Designing a minibinder against an Hpt sensor hybrid histidine kinase

The target comes from a Bacteroidota Hpt sensor hybrid histidine kinase: MEIFSIDNIASTTDRWEDKVILIVEDVESNYLFLAATLRRSGASLVWARQGEEAIEMIKSGRKFDLVLMDVQLAGMDGYEVTSKIKELRPDLPIVAQTAYAMLGEKEKSYNAGCDDYLAKPIRPSLLIQTISKYL

The starting minibinder is: NKLEKKVKEVSKEIREDLEALGIDEEPKSKEELSLREKIADKVLESYRDEPEAVKIVKKEWEKKIKEEKKRLEKQ

In silico complex, binder last:
Amino acid sequence: MEIFSIDNIASTTDRWEDKVILIVEDVESNYLFLAATLRRSGASLVWARQGEEAIEMIKSGRKFDLVLMDVQLAGMDGYEVTSKIKELRPDLPIVAQTAYAMLGEKEKSYNAGCDDYLAKPIRPSLLIQTISKYL
Amino acid sequence: NKLEKKVKEVSKEIREDLEALGIDEEPKSKEELSLREKIADKVLESYRDEPEAVKIVKKEWEKKIKEEKKRLEKQ
Repeated sequence: MEIFSIDNIASTTDRWEDKVILIVEDVESNYLFLAATLRRSGASLVWARQGEEAIEMIKSGRKFDLVLMDVQLAGMDGYEVTSKIKELRPDLPIVAQTAYAMLGEKEKSYNAGCDDYLAKPIRPSLLIQTISKYL
Repeated sequence: NKLEKKVKEVSKEIREDLEALGIDEEPKSKEELSLREKIADKVLESYRDEPEAVKIVKKEWEKKIKEEKKRLEKQ
């Protein structure tokens, strides 16, 4: 009997049909990478291209179960966006996507209120493994 | 040997990621192909600590891209 990782992409098929993930990402190819990784999960994906857009969506009272936050957004600091979202919804899990080479990014992520983080470049299976802890 | 087995195993993992993301499917347009190239590059970069496996899969992927570009240009 082979041992399979419970958190690989194939193991997520239809697992998150009732879940809504907000993806805050200003670069289309980065968003498409995340969407492709989650394409079979059943999750509904909502794309915010700017920090202000994400905050407005949160204020609208829309249902979200998790936020994938690219902290390197153009215009608004992604950590600032994180702090504002946590003020509005303290219990909403936020997973940061951080630059691999930046020392102190883990501490910054947690200080802003992120529940977890992923250092770029992100393996698809690690993305699934990480967010499954919160869904 | 152990190194050859590991390279084969990681290469299989990379191919499975590409398949699961749907970027190995036949693209309908040059724009779609370009976006798939960018996504595939991100997958390969995420395995940069396994350079021998990346080299093998990247070569296969580049060959596939060349063939698909020819198909899309031929009407």

All structures and binding effects described here are computer predictions, not measurements.

What does R36M do in the binder's second helix? The swap is predicted to be very damaging compared with the starting design. The binder's R36 has no lasting contact with the target, yet with methionine there the model cannot place the binder reliably. The contacts do not explain this. The starting design remains the template, the best design so far, on which the next swaps are made.

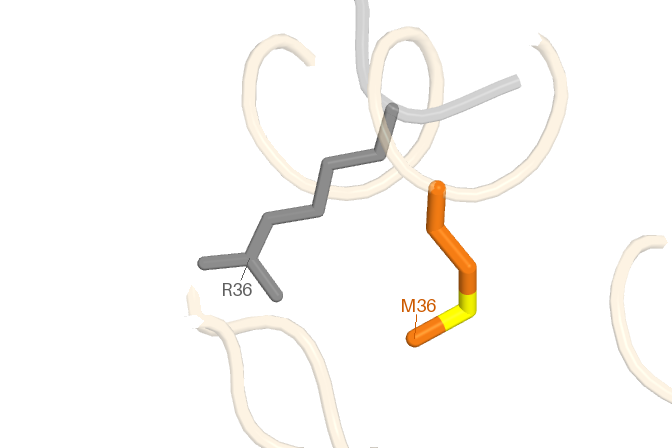
R36M is laid onto the earlier design's pose, with no target residue near enough to draw; in the close-ups, old side chains are gray, new ones orange and target residues blue. Throughout, dashed lines are the polar contacts of just the one model drawn; some don't hold up in repeat predictions, and the text doesn't count them.

How does the binder fare with L35K in the second helix and R48L in the loop after it? Predicted affinity is much higher. Lysine at 35 rests against the target's L32 as leucine did, which its long hydrocarbon stem allows. Leucine at 48 gives up the arginine's contact with the target's P121, and the binder's E45 also leaves that proline. Meanwhile the binder's K38 gains a salt bridge to the target's E28. That charge pair may contribute, as may removing a positive charge near the target's R123, but neither swap can be credited separately. Both enter the template.

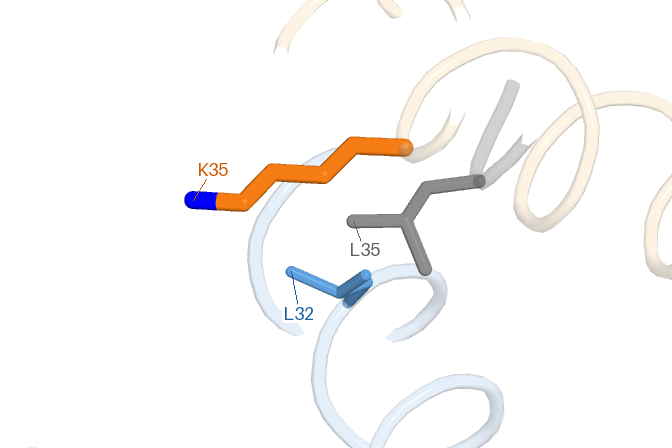
L35K is shown beside the target's L32.

What comes of E13L in the first helix together with G22A in the loop that follows? This design is a poorer predicted binder. The binder's E13 only grazes the target's R123, and its G22 only grazes the target's R39; neither replacement keeps a steady contact. Farther off, the binder's I39 loses the target's F33, and its S46 loses the target's P121. Removing a negative charge near an arginine could be the cost, or alanine could restrict a turn that needs glycine's flexibility. Neither swap is kept.

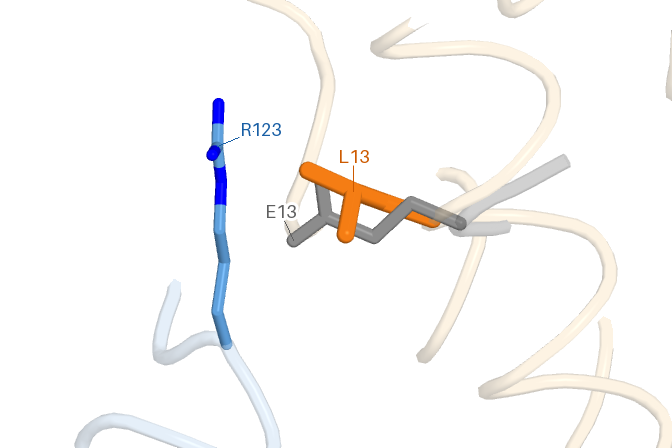
E13L is shown with the target's R123.

What if the binder takes L21Q in the first helix and E50D in the loop beyond the second? By the model it is far less likely to bind, and no dependable pose emerges. The template's L21 nestles among the target's I9, F33, A36, T37 and P124, while its backbone forms a hydrogen bond to the target's R39. The binder's E50 merely brushes the target's R123. Putting a polar amide into a largely hydrophobic patch seems the likelier cause, although the two swaps are not separated. The template stays as it is.

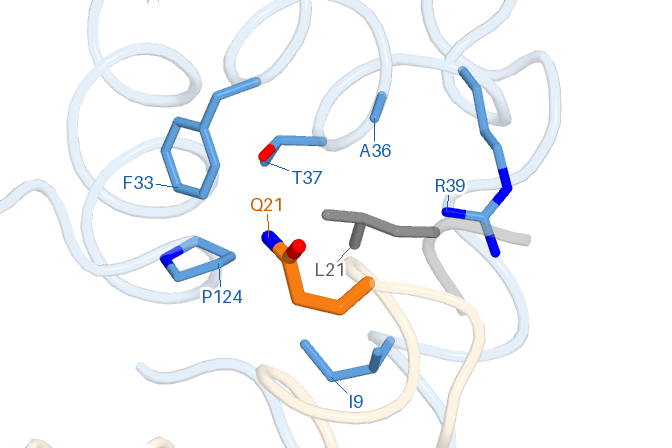
L21Q is shown among the target's I9, F33, A36, T37, R39 and P124.

How do A20N in the first helix and D49M in the loop after the second compare with the template? The pair is predicted to be tolerated, with no clear gain. Asparagine at 20 does what alanine did, lying against the target's I9 and making a backbone hydrogen bond to the target's R39. Methionine at 49 loses the aspartate's salt bridge to the target's R123 and finds no other partner. That bridge may be dispensable, unless asparagine is offsetting its loss. These swaps are not carried forward.

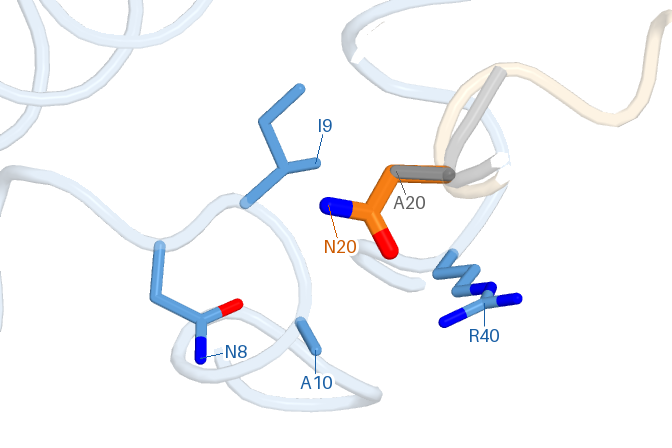
A20N is shown near the target's N8, I9, A10 and R40.

What is the effect of G22P, just past the binder's first helix? It is predicted to be very harmful, leaving the model unsure where the binder sits. The glycine makes only a glancing contact with the target's R39, so the explanation probably lies in the backbone. Glycine can adopt angles that alanine disfavors and proline's ring forbids. The earlier design containing G22A also lost ground, consistent with a turn that needs this freedom. The template keeps glycine.

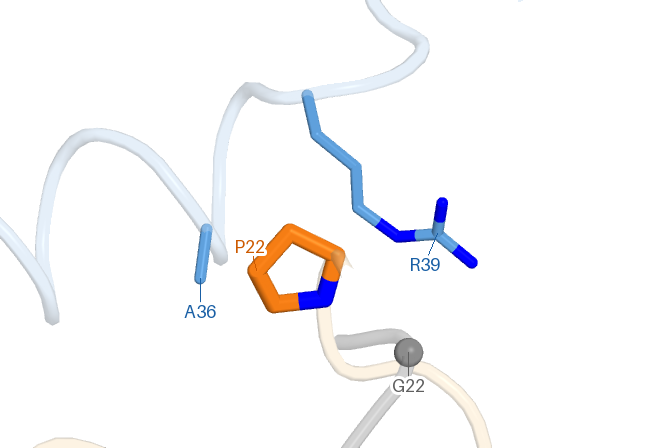
G22P is laid onto the earlier design's pose, near the target's A36 and R39.

What happens with L21V and I39L, one in each of the two helices facing the target? Predicted affinity is about the same. The shorter valine at 21 keeps only the target's A36 out of leucine's broad set of partners. Leucine at 39 retains the target's F33 and A36 but loses L32. The pose also shifts: the binder's D17 now lies against the target's S125 and forms hydrogen bonds with it, including to its backbone. In exchange, the binder's K35 leaves the target's L32, and its K38 leaves the target's E28 and S29. The new contacts may balance the lost ones. The template is unchanged.

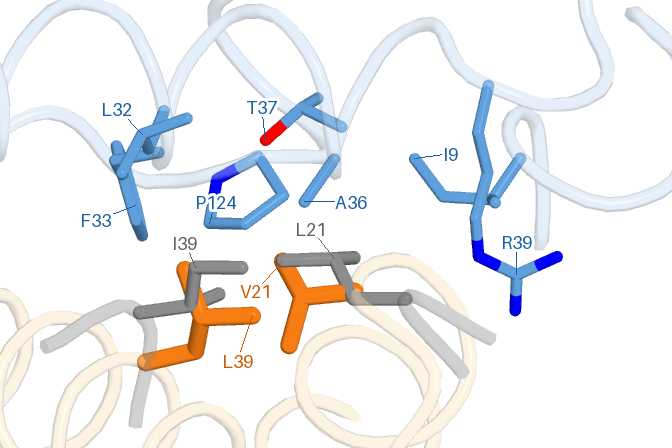
L21V and I39L are shown with the target's I9, L32, F33, A36, T37, R39 and P124.

Where does Y47L, at the end of the second helix, leave the binder? It becomes a much poorer predicted binder, with no trustworthy placement on the target. The binder's Y47 lies against the target's R123. An aromatic ring offers arginine a broad, flat face and can interact favorably with its positive charge. Leucine is hydrophobic but offers neither feature, which plausibly accounts for the drop. Tyrosine stays in the template.

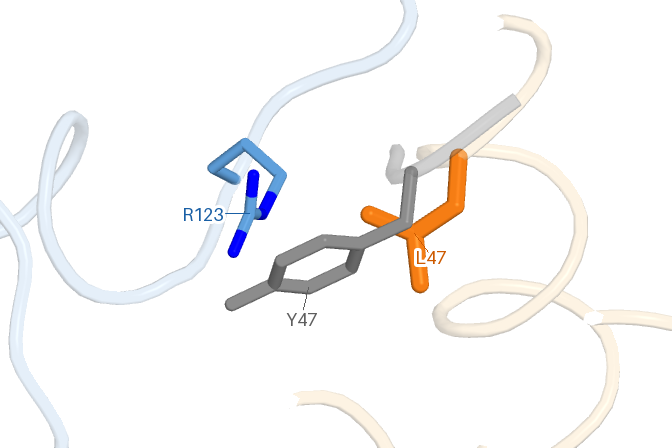
Y47L is shown beside the target's R123.

How does the model respond to I39A, in the middle of the second helix? Predicted affinity falls sharply, and the binder no longer settles into a credible pose. The binder's I39 covers the target's L32, F33 and A36, a hydrophobic stretch of helix. Alanine's methyl group probably leaves too much of that space empty. Leucine was tolerated here alongside L21V, which suggests that hydrophobic bulk matters more than exact branching. The template retains isoleucine.

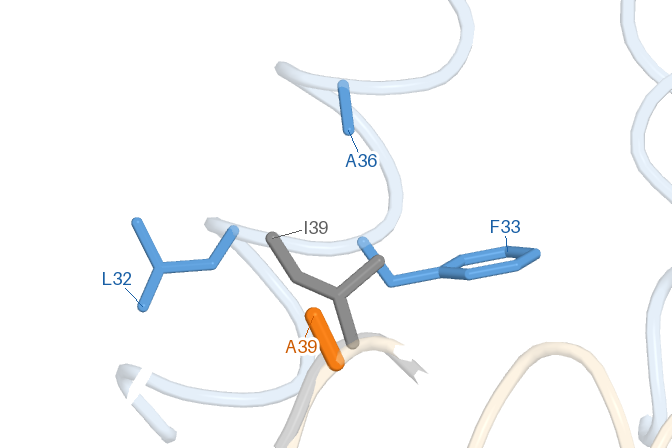
I39A is shown against the target's L32, F33 and A36.

What about A20D in the first helix, paired with L48Q in the loop after the second? Together they are predicted to be advantageous. Aspartate at 20 preserves the contact with the target's I9 and the backbone hydrogen bond to the target's R39, and adds a salt bridge to the target's R40. Glutamine at 48 lightly touches the target's P121, and the binder's E45 returns to that proline. The new charge pair is an appealing explanation, since the similarly shaped but neutral asparagine made no such bridge, although neither swap at 20 was tested alone. The template takes both A20D and L48Q.

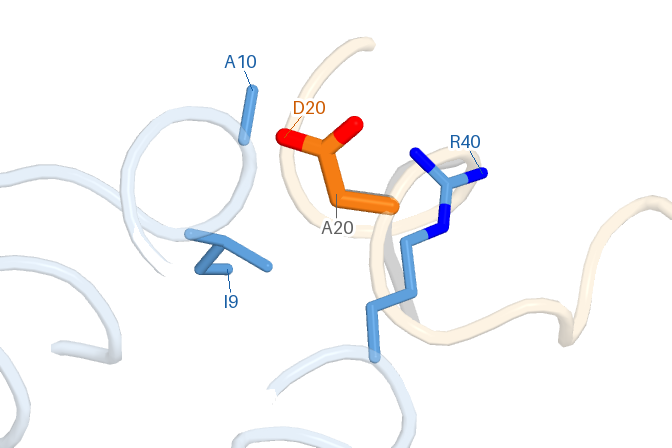
A20D is shown with the target's I9, A10 and R40.

What follows from K42Q in the second helix and Q48F in the adjoining loop? The design is much less likely to bind, according to the model. The binder's K42 lies across the target's S29, N30 and F33 and forms a hydrogen bond with N30. Glutamine keeps that bond and the F33 contact, and adds a hydrogen bond to the backbone of S29, but no longer fits closely against S29 and N30. Phenylalanine at 48 settles against the target's Y100 and P121, while the binder's K38 loses its salt bridge to the target's E28. Losing lysine's reach and charge may matter, or the new ring may disturb the fit. Despite the added contacts, both swaps are dropped.

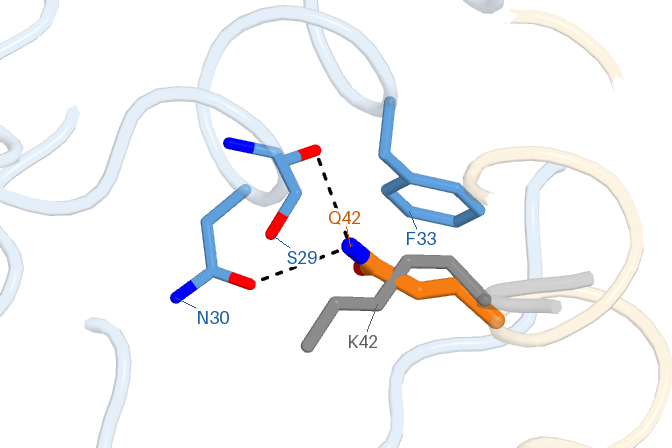
K42Q is shown with the target's S29, N30 and F33.

How do E45I, late in the second helix, and E50G, in the loop beyond, affect the binder? They are predicted to be harmless, leaving it roughly level with the template. Isoleucine at 45 leans on the target's P121 just as glutamate did, so that contact seems not to need a charge. Glycine at 50 loses only a faint touch on the target's R123. This tolerance at 50 adds to the suspicion that L21Q drove the earlier drop seen with E50D. The template does not change.

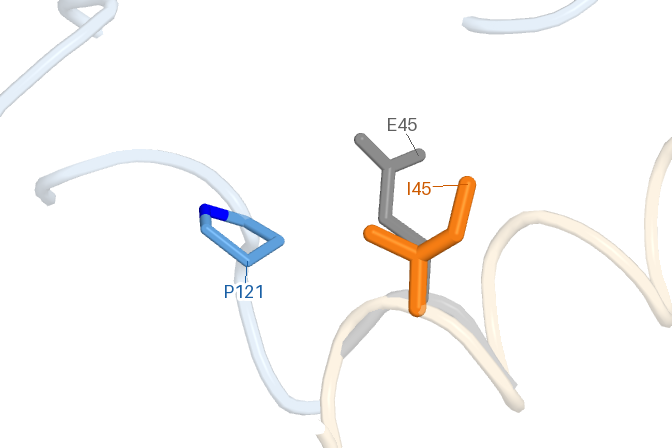
E45I is shown beside the target's P121.

What does R36M do in the second helix of the present template? This time predicted affinity is higher. Neither arginine nor methionine at the binder's position 36 holds a steady contact with the target. Elsewhere, the binder's L21 loses its backbone hydrogen bond to the target's R39, and its I39 loses the target's F33, so the contacts do not account for the gain. The same swap was predicted to be very damaging in the starting design, but the binder now carries K35, D20 and Q48. Its effect evidently depends on the surrounding sequence. R36M joins the template.

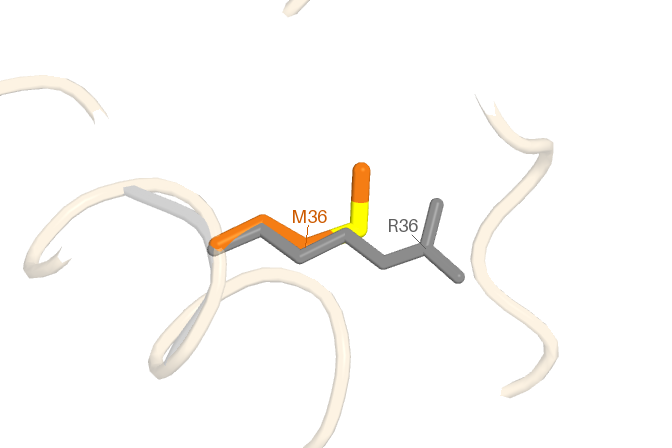
R36M is shown with no target residue close enough to be drawn.

What is the result of D17L in the first helix? The swap is predicted to be severely damaging, and the model finds no convincing complex. The binder's D17 sits against the target's P124. Leucine might look like a natural partner for a proline ring, but it is bulkier and has no charge. Aspartate's compact shape, or its negative charge near the target's R123, may be what suits the site; the contact alone does not settle this. D17 remains in the template.

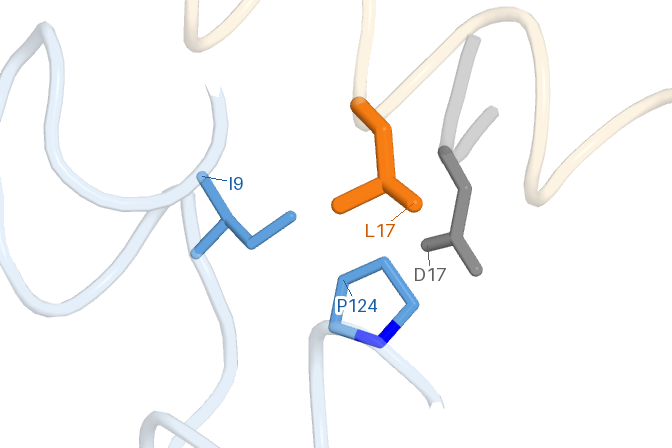
D17L is laid onto the earlier design's pose, near the target's I9 and P124.

How does a design fare with D20G in the first helix and V43F in the second? It is a poorer predicted binder. Glycine at 20 keeps the backbone hydrogen bond to the target's R39 but loses the I9 contact and the R40 salt bridge. Phenylalanine at 43 reaches the target's P124 as well as F33, which valine already touched. The binder's L21 loses those same two partners and moves onto the target's I9, hinting that the ring crowds it out. The binder's I39 and S46 pick up the target's F33 and I122 respectively, while its K42 fits less closely against the target's N30. Either the missing charge or the crowding could be responsible, and neither swap is adopted.

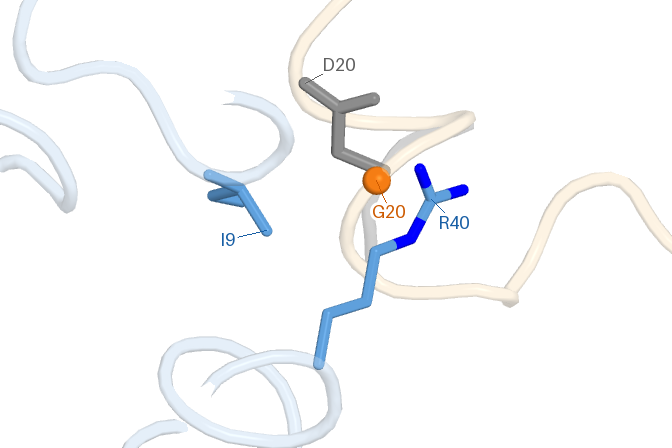
D20G is shown with the target's I9 and R40.

What does I14L do in the first helix? Predicted affinity is essentially unchanged. Neither residue at this binder position keeps in contact with the target, and exchanging one hydrophobic side chain for another of equal size probably disturbs the helix little. The template keeps I14.

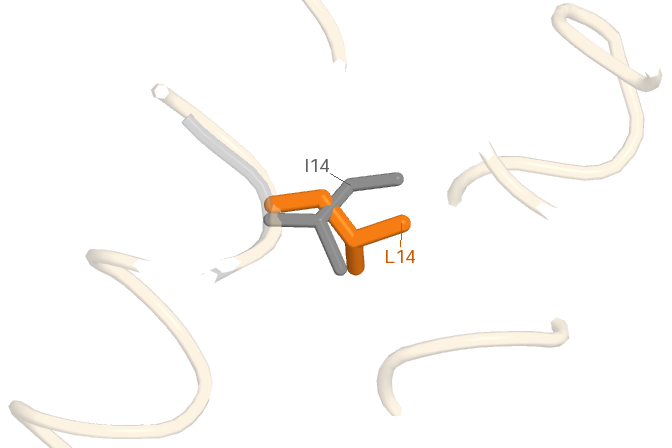
I14L is shown with no target residue within drawing range.

And E25L, in the loop following the first helix? By the model, binding becomes far less likely, and no reliable pose is found. The binder's E25 forms a salt bridge with the target's R39, which leucine cannot make. Since this swap is made alone, it suggests that the charge pair is an important anchor. The template keeps glutamate.

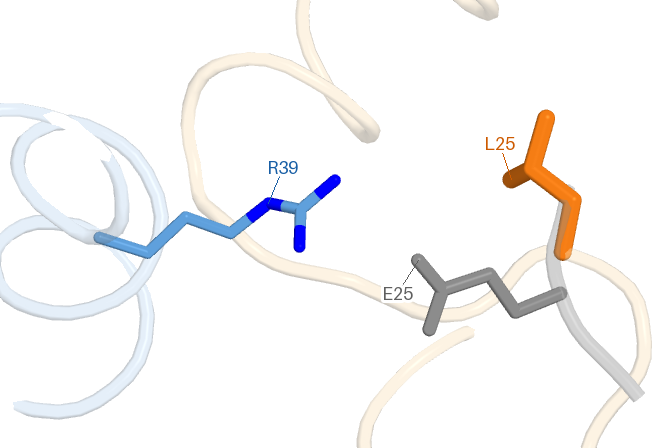
E25L is laid onto the earlier design's pose, beside the target's R39.

Which design comes out best overall? It is the template carrying A20D, L35K, R36M and R48Q relative to the start. It is a far better predicted binder than the starting design, and its interface is modelled with confidence.

Its sequence is: NKLEKKVKEVSKEIREDLEDLGIDEEPKSKEELSKMEKIADKVLESYQDEPEAVKIVKKEWEKKIKEEKKRLEKQ

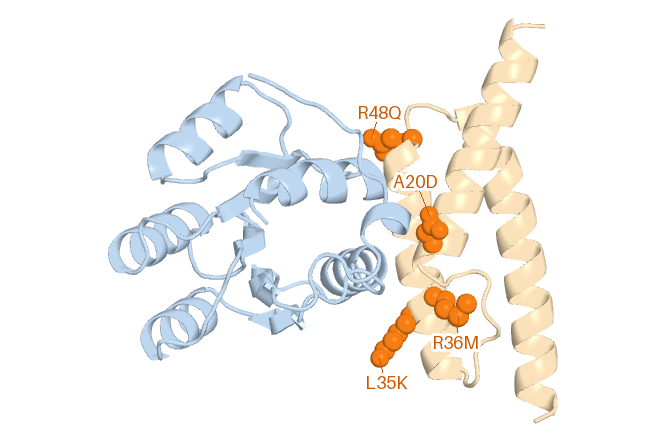
The final complex is shown with the target in pale blue, the binder in pale orange and the side chains that differ from the start as orange spheres.

What does this target want from a binder? The predictions favor a hydrophobic center ringed by polar and charged partners. The binder's L21 and I39 cover the patch formed by the target's L32, F33, A36, T37 and P124, with the binder's V43 adding a contact to F33. Medium-sized aliphatic side chains suit this center. Alanine at 39 is strongly disfavored, and glutamine at 21 and phenylalanine at 43 are suspect, though each was tried with a second swap.

Around the center, the predictions favor acidic binder residues at 25 and probably 20, facing the target's R39 and R40, with aspartate at 17 against the target's P124 and tyrosine at 47 against its R123. The binder's S46 and D49 also engage that arginine, although the D49 salt bridge appears less essential. On the other flank, the best design uses lysines: K35 on the target's L32, K38 paired with its E28, and K42 along its S29, N30 and F33.

Binder positions 14, 45 and 50 appear more forgiving, and methionine at 36 is favored only in the later sequence context. The predictions argue for keeping glycine at 22, above all avoiding proline there, and against putting leucine at 17, 25 or 47, where shape or charge seems to count for more than hydrophobicity.